A binder for this site on PTS sugar transporter subunit IIA from Terribacillus faces a mixed chemical problem: it must cover a patch of methionine, phenylalanine and other nonpolar side chains while accommodating two histidines and a largely acidic rim. All structures and outcomes here are computed, with each change judged by how a structure prediction model rates the interface.

Target sequence: MKLSKMFKKETKTLLYAPIEGKVVPIEEVPDEVFSQKMMGDGIAIIPSSGKVVAPADCKVEKVFETKHAIALTTDDGLELLIHVGIDTVGMKGDGFHVSVRDGQKLKAGEELMEFDIEKIQAANLNPITPVLILNPENAGTIQKSYAANALPAVTEVLAIKN

Starting 78-residue minibinder: QKRRFNESRFEKILKVFMRRFENMKGADADEKIERILDYLDIIEFFFGVKGGDDDPEVKKIIEEVKKELEKKRKKKEE

Folding the sequences together gives this model.
């Protein structure tokens, strides 16, 4: 028997931080829909900058109506949600500027959108941003990497192993 | 192509929405309803409607919840 058949080839998808900031466990998000992983599993970023970039080579699946959230599918087939802030739908798009449209293909590090951290804070809302894999049961093993100050498109935050 | 979350996750989220609905009080009721609708929109996009692979039962439940929330919103405005 060949030993190579006994060891499955490890396939790894890497997701980079889409936002500059502190990477924390998803459980720290002050909304149980995110913190209890009801929407999916991943990490959250407490942003220090309002620029959002693609975390991997991907396609934009949906820019939500109020521009506070974007759904992506990576070229490797991971389905992602980036949800800027908590309860930010109530800002009705004020402070959000999306650079992309549904169906657009991006390389890792290309700009998705910008948001105004100060406007979110002025609205008495939390800018903490969940970055989630929407169906983690189909994604294999998720490895999370936390960071005190992630750099967008440089710092690895999630790795998916099959 | 495939469903993005299972029925158990949906039921957990629905219980949270129902609890928030029952506890809506005071000046923030419209904002609470809008937040619930935001999360339903995201779930509906990923669970049921994209690509035609909808679970018709889950779609019905989402539509009924949206209808009940809109009734409460309209009733308050009157």
């Amino acid at each position: 028997m060949k030993l190579s058949k006994m060891f499955k080839k490890e396939t790894k998808t890497l997701l980079y931080a889409p936002i500059e900031g502190k990477v924390v466990p998803i459980e720290e998000v002050p909304d149980e829909v995110f913190s209890q992983k009801m929407m999916g599993d991943g990490i959250a970023i407490i942003p220090s900058s309002g620029k959002v970039v693609a975390p991997a080579d991907c396609k934009v699946e949906k820019v939500f109506e109020t521009k506070h959230a974007i759904a992506l599918t990576t070229d490797d087939g991971l389905e992602l949600l980036i949800h800027v802030g908590i309860d930010t739908v109530g800002m009705k798009g004020d402070g959000f500027h999306v650079s992309v449209r549904d169906g657009q293909k991006l390389k890792a590090g290309e700009e998705l959108m910008e948001f105004d951290i100060e406007k979110i804070q002025a609205a008495n809302l939390n800018p903490i941003t969940p970055v989630l894999i929407l169906n983690p049961e189909n994604a294999g093993t998720i490895q999370k990497s936390y960071a005190a100050n992630a750099l967008p498109a440089v710092t690895e935050v999630l790795a998916i192993k099959n | 192509q495939k469903r993005r979350f299972n029925e158990s996750r949906f039921e957990k989220i629905l219980k949270v929405f129902m609890r928030r609905f029952e506890n809506m009080k005071g000046a923030d009721a419209d904002e609470k309803i809008e937040r619930i609708l935001d999360y339903l929109d995201i779930i509906e996009f990923f669970f049921g409607v994209k690509g035609g692979d909808d679970d018709p039962e889950v779609k019905k439940i989402i539509e009924e919840v949206k209808k009940e929330l809109e009734k409460k919103r309209k009733k308050k405005e009157e």

The binder's first helix lies along target Glu32 and Met38, and its second crosses the nonpolar patch and the histidines. Every swap is in the binder, and each variant is built on and compared with the incumbent, the best design up to that point.

With valine 16 to asparagine and phenylalanine 45 to aspartate, predicted binding is much weaker. In the incumbent, Val16 rests against target Glu32 and Met38, and Phe45 covers target Glu61, Lys62 and Phe64. The variant has no reliably modelled placement. Both swaps make a nonpolar contact polar, and their effects cannot be separated.

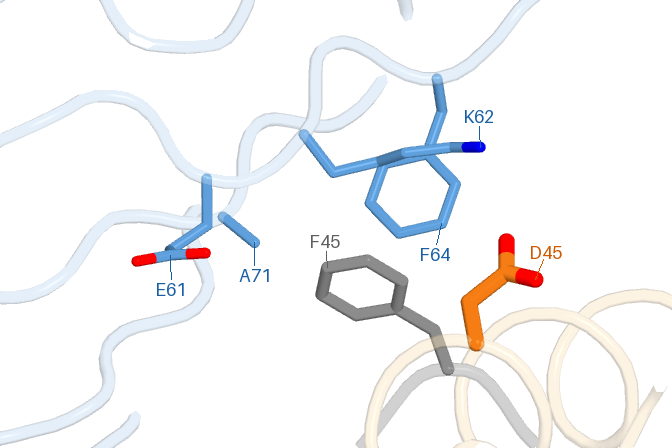
Phenylalanine 45 to aspartate near target Glu61, Lys62 and Phe64, with the old side chain gray, the new one orange and target residues blue. These views use one predicted model apiece and draw its polar contacts as dashes; the description keeps to bonds found in a majority of the models.

Isoleucine 13 to methionine, together with glutamate 31 to methionine, is predicted to improve binding. Ile13 touches target Met38, whereas the longer Met13 also reaches target Val33. Met31 lies against target Asp87, where the glutamate had no lasting contact. Better nonpolar coverage or the removal of an acid near Asp87 could each contribute. This variant becomes the incumbent.

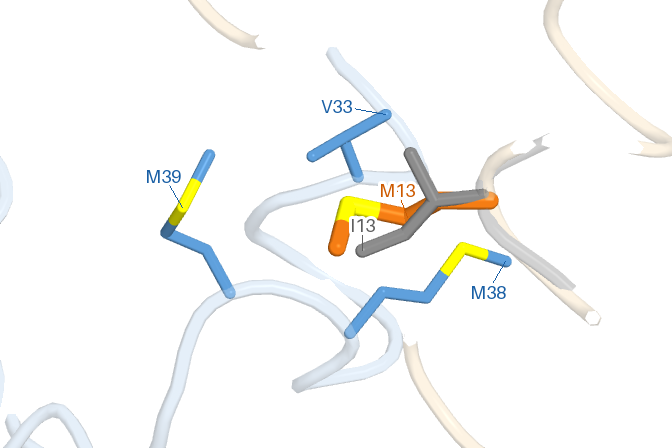
Isoleucine 13 to methionine beside target Val33, Met38 and Met39.

Combining isoleucine 42 to threonine with phenylalanine 46 to tyrosine makes predicted binding much weaker. In the incumbent, Ile42 sits among target Met39, Phe64 and Leu81, while Phe46 meets target Glu79, Leu134 and Asn135. The model cannot place the variant with confidence. Each swap brings a hydroxyl to a largely nonpolar surface, where shedding its water may be costly.

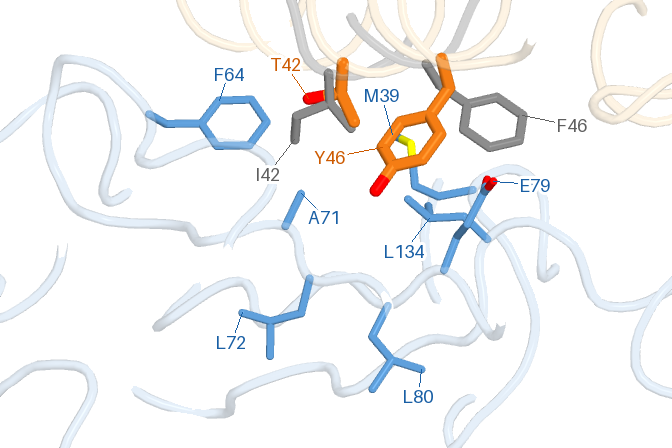
Isoleucine 42 to threonine and phenylalanine 46 to tyrosine near target Met39, Phe64, Glu79 and Leu134.

Lysine 2 to methionine and lysine 50 to glycine leave predicted binding about the same, and the incumbent stays. Position 2 loses its contact with target Asn138, and position 50 loses both packing and a salt bridge to target Glu61. These loop contacts appear dispensable, perhaps because water competes well for exposed charges.

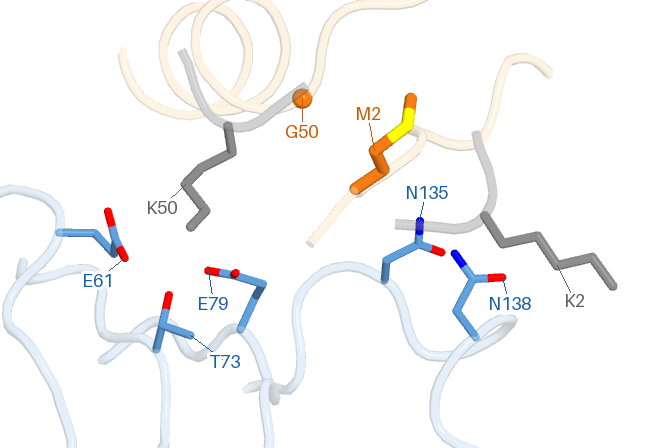
Lysine 2 to methionine and lysine 50 to glycine near target Glu61, Glu79 and Asn138.

Arginine 35 to lysine with aspartate 38 to glutamine is predicted to impair binding. Lys35 preserves the salt bridges to target Asp31 and Asp87. Gln38 still hydrogen-bonds to target His68 and His83 but no longer packs against His68. A short, charged partner may suit the histidines better, although the lysine could share responsibility.

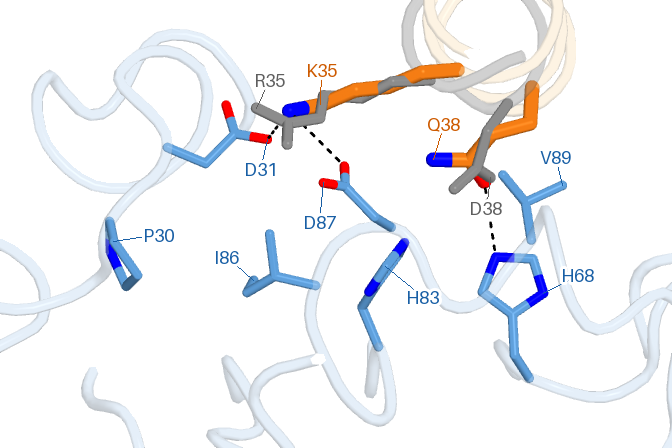
Arginine 35 to lysine and aspartate 38 to glutamine near target Asp31, His68, His83 and Asp87.

For aspartate 38 to serine plus isoleucine 42 to leucine, predicted binding is weaker. Ser38 stays against target Val89 but loses the hydrogen bonds to His68 and His83, while Leu42 keeps the isoleucine's partners. Binder Arg9 and Met13 also lose some contact. The missing histidine bonds are the likeliest cause, though neither swap is isolated.

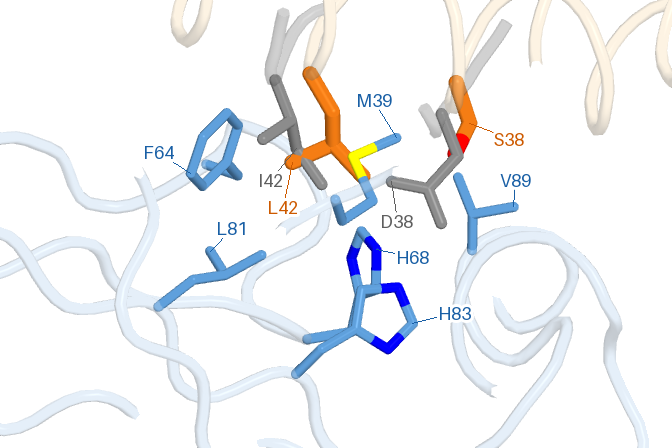
Aspartate 38 to serine and isoleucine 42 to leucine among target Met39, Phe64, His68, Leu81 and His83.

The single swap of arginine 35 to threonine is predicted to improve binding greatly. The arginine's salt bridges to target Asp31 and Asp87 give way to a hydrogen bond from Thr35 to Asp87. A compact polar group may fit here with less crowding and less loss of flexibility than a long cation, even between acids. The variant becomes the incumbent.

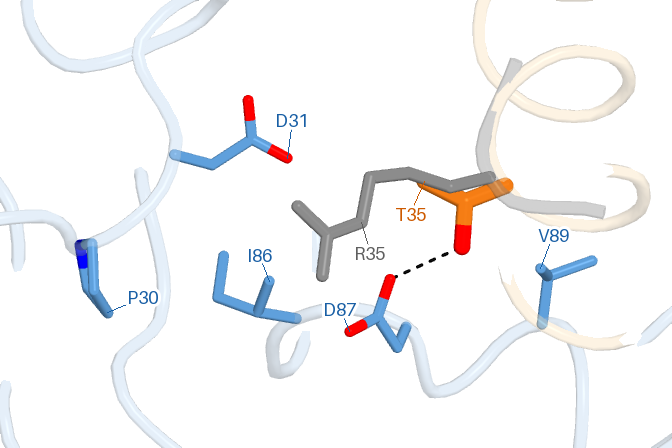
Arginine 35 to threonine near target Asp31, Asp87 and Val89.

Predicted binding is much weaker with arginine 4 to methionine and arginine 19 to proline. Met4 only grazes the target, giving up a salt bridge to its Glu79, and Pro19 abandons the salt bridge to target Glu32. Proline also lacks the backbone amide hydrogen that a helix needs, so it may distort the first helix.

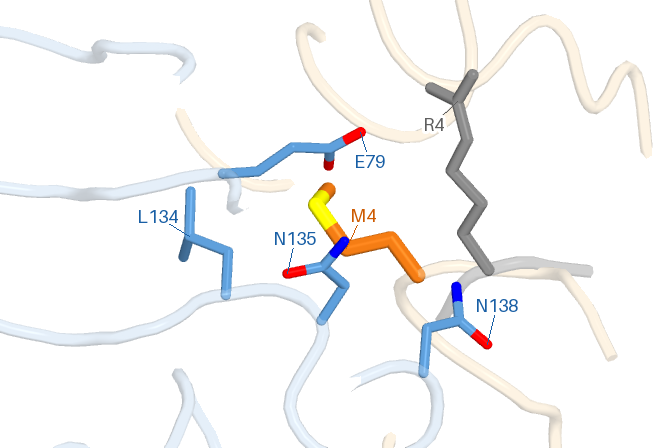
Arginine 4 to methionine near target Glu79, Leu134 and Asn135.

With glutamate 7 to lysine and glutamate 34 to aspartate, predicted binding is stronger, and both swaps pass into the incumbent. Position 7 has no persistent target contact before or after, and Asp34 retains the salt bridge to target Lys92. Binder Asn6 gains a hydrogen bond to target Glu137. A more positive charge may suit the acidic target, but the contacts do not settle which swap helps.

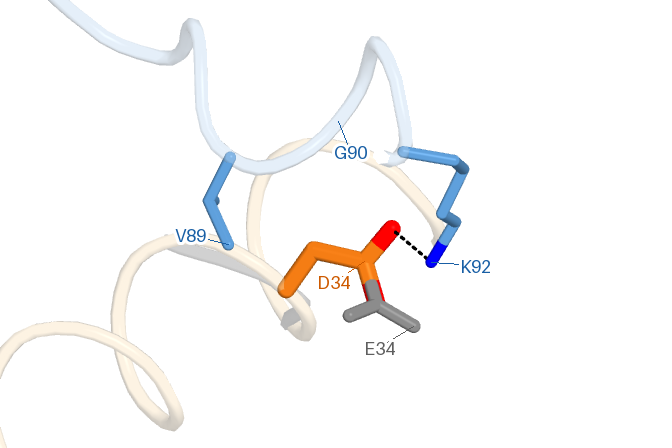
Glutamate 34 to aspartate near target Val89, Gly90 and Lys92.

Phenylalanine 17 to leucine, paired with glutamate 44 to alanine, is predicted to impair binding. Leu17 packs against target Val33, which the phenylalanine only brushes, and position 44 stays off the target. Binder Arg9 loses its hydrogen bond to the backbone of target Met39. The cause is unclear, though a change in the binder's own packing is possible.

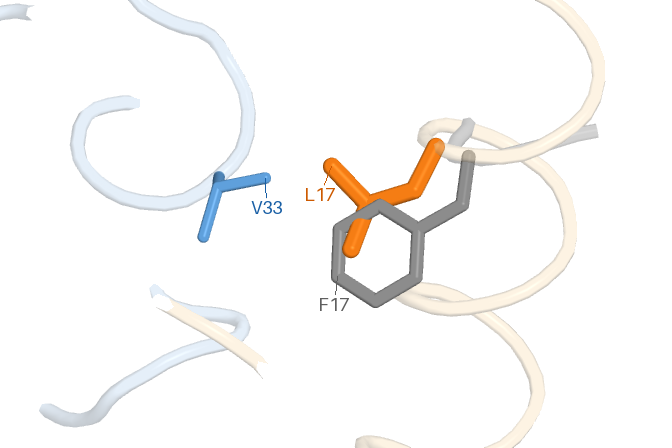
Phenylalanine 17 to leucine beside target Val33.

Serine 8 to asparagine and phenylalanine 46 to valine make no appreciable difference to predicted binding, so neither is kept. Position 8 remains clear of the target. In this incumbent Phe46 touches target Ala71 and Leu134, and valine keeps only Leu134, suggesting that a smaller nonpolar group suffices.

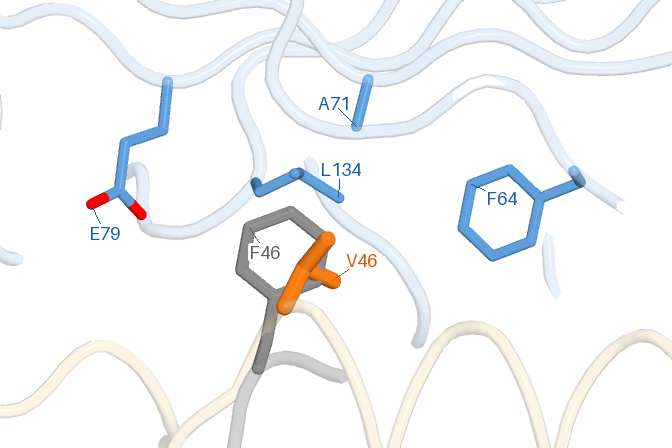
Phenylalanine 46 to valine near target Ala71 and Leu134.

When lysine 32 to valine accompanies phenylalanine 46 to valine, predicted binding is again essentially unchanged. Binder position 32 makes no steady contact with either side chain, and Val46 once more rests on target Leu134. The incumbent stands, but its aromatic ring at 46 seems optional.

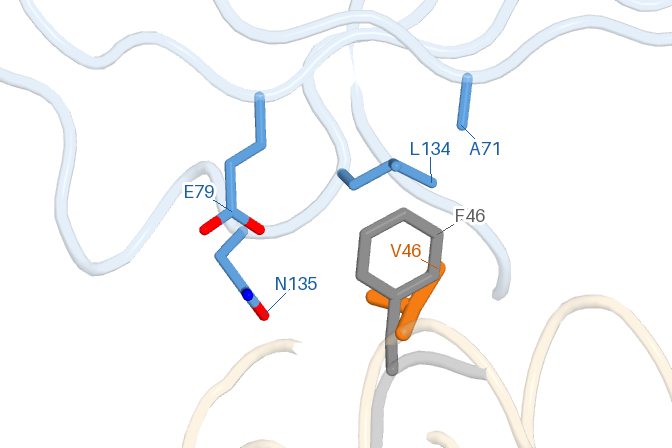
Phenylalanine 46 to valine near target Ala71, Leu134 and Asn135.

Phenylalanine 5 to proline with valine 16 to asparagine gives weaker predicted binding. Pro5 loses only glancing contacts. Asn16 still touches target Met38 and trades packing on target Glu32 for a hydrogen bond, while binder Arg20 loses its salt bridge to that glutamate. The new bond may be poor compensation, which would fit the earlier setback involving Asn16.

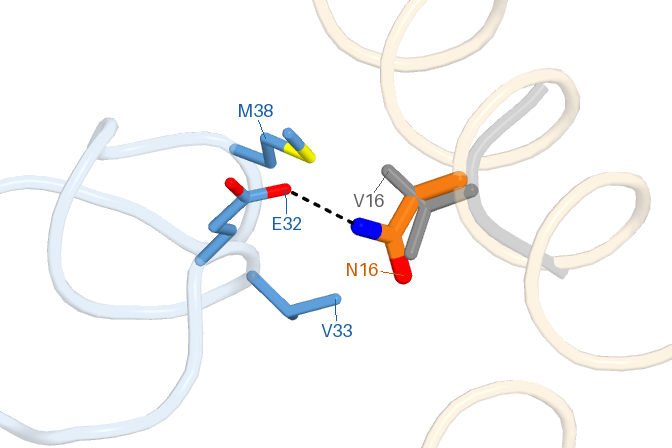
Valine 16 to asparagine near target Glu32, Val33 and Met38.

Predicted binding holds roughly level with lysine 2 to asparagine and phenylalanine 45 to glutamate, which are not retained. Asn2 merely skims the target. Glu45 loses contact with target Glu61 but still lies against Lys62 and Phe64. An acid is therefore tolerable here, and glutamate's extra methylene may preserve packing that aspartate cannot.

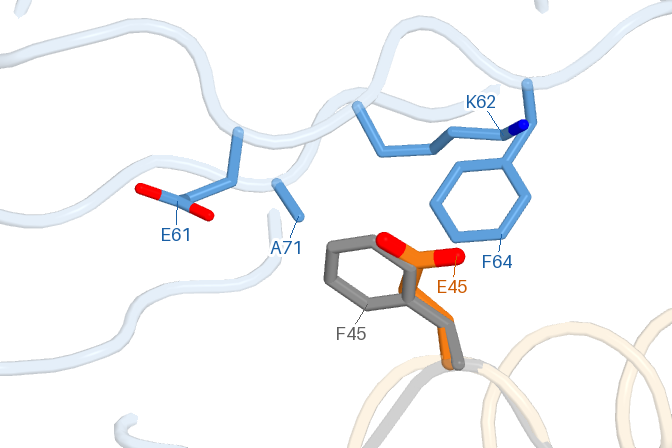
Phenylalanine 45 to glutamate near target Glu61, Lys62 and Phe64.

Arginine 4 to valine and phenylalanine 5 to proline have little effect on predicted binding, leaving the incumbent in place. Position 4 loses a backbone hydrogen bond to target Asn135, and Pro5 settles against target Glu137, whose bond to binder Asn6 disappears. This tolerance points toward Pro19 and Asn16 as the likelier liabilities in the earlier variants that changed positions 4 and 5.

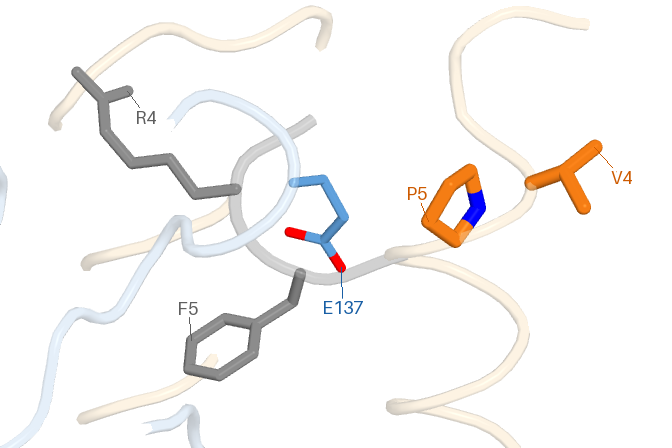
Arginine 4 to valine and phenylalanine 5 to proline near target Glu137, with the old binder overlaid on the new pose.

On its own, tyrosine 39 to isoleucine is predicted to impair binding. Ile39 still meets target Val33, Phe34 and Met39 but loses the tyrosine's packing and hydrogen bond with target Asp31. Tyrosine appears well suited to this boundary, with its ring on the nonpolar patch and its hydroxyl at the rim.

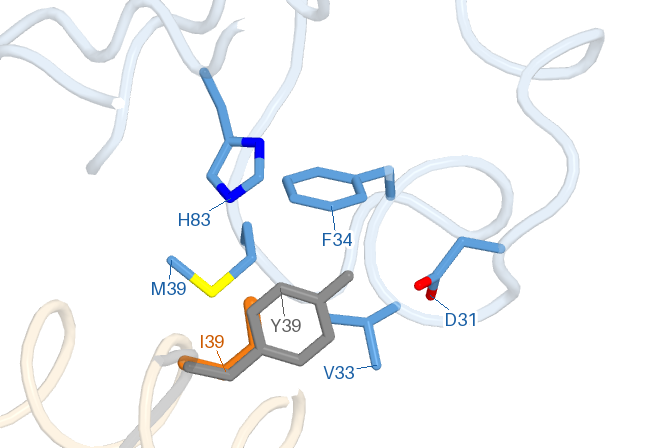
Tyrosine 39 to isoleucine among target Asp31, Val33, Phe34 and Met39.

With arginine 3 to leucine and arginine 4 to tryptophan, predicted binding is about the same. Leu3 makes only marginal contact, like the arginine before it, and Trp4 grazes target Asn135 without the former backbone hydrogen bond. Added nonpolar bulk seems to find no pocket here, and the incumbent remains.

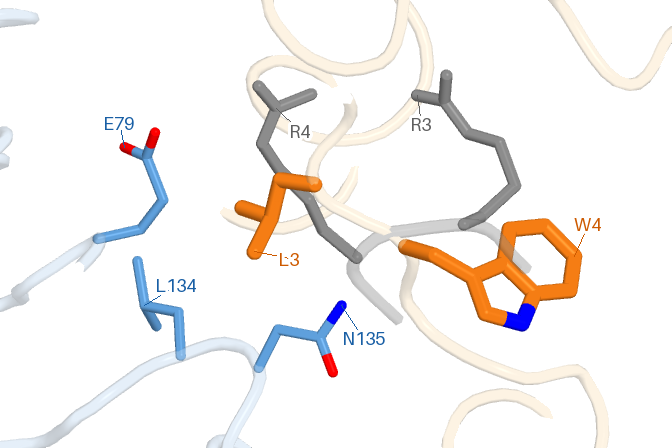
Arginine 3 to leucine and arginine 4 to tryptophan near target Glu79, Leu134 and Asn135, with the old binder overlaid on the new pose.

The best design overall carries Lys7, Met13, Met31, Asp34 and Thr35, and its predicted binding is much stronger than that of the start.

Final sequence: QKRRFNKSRFEKMLKVFMRRFENMKGADADMKIDTILDYLDIIEFFFGVKGGDDDPEVKKIIEEVKKELEKKRKKKEE

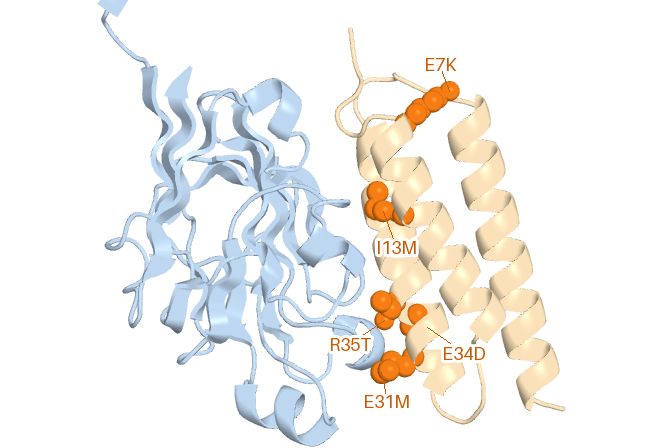
The final complex, with the target pale blue, the binder pale orange and side chains that differ from the start as orange spheres.

The predictions favor a second helix with a small polar threonine at 35 facing target Asp87 and a tyrosine at 39 spanning the nonpolar patch and target Asp31, the two preferences shown by single swaps. Paired swaps suggest keeping aspartate at 38 for target His68 and His83, and nonpolar side chains at 42 and 46. Met31 and Asp34 complete this face, against target Asp87 and Lys92.

On the first helix, the favored arrangement has methionine at 13 and valine at 16 over target Met38, with Arg19 and Arg20 meeting the acidic rim. Arg9, never varied, bonds to the target backbone and Glu137. Binder positions 2 to 5, 45 and 50 appear more permissive. The predictions argue against a long cation at 35 and, less directly, against proline within the first helix, a polar residue at 16 and hydroxyls introduced together at 42 and 46.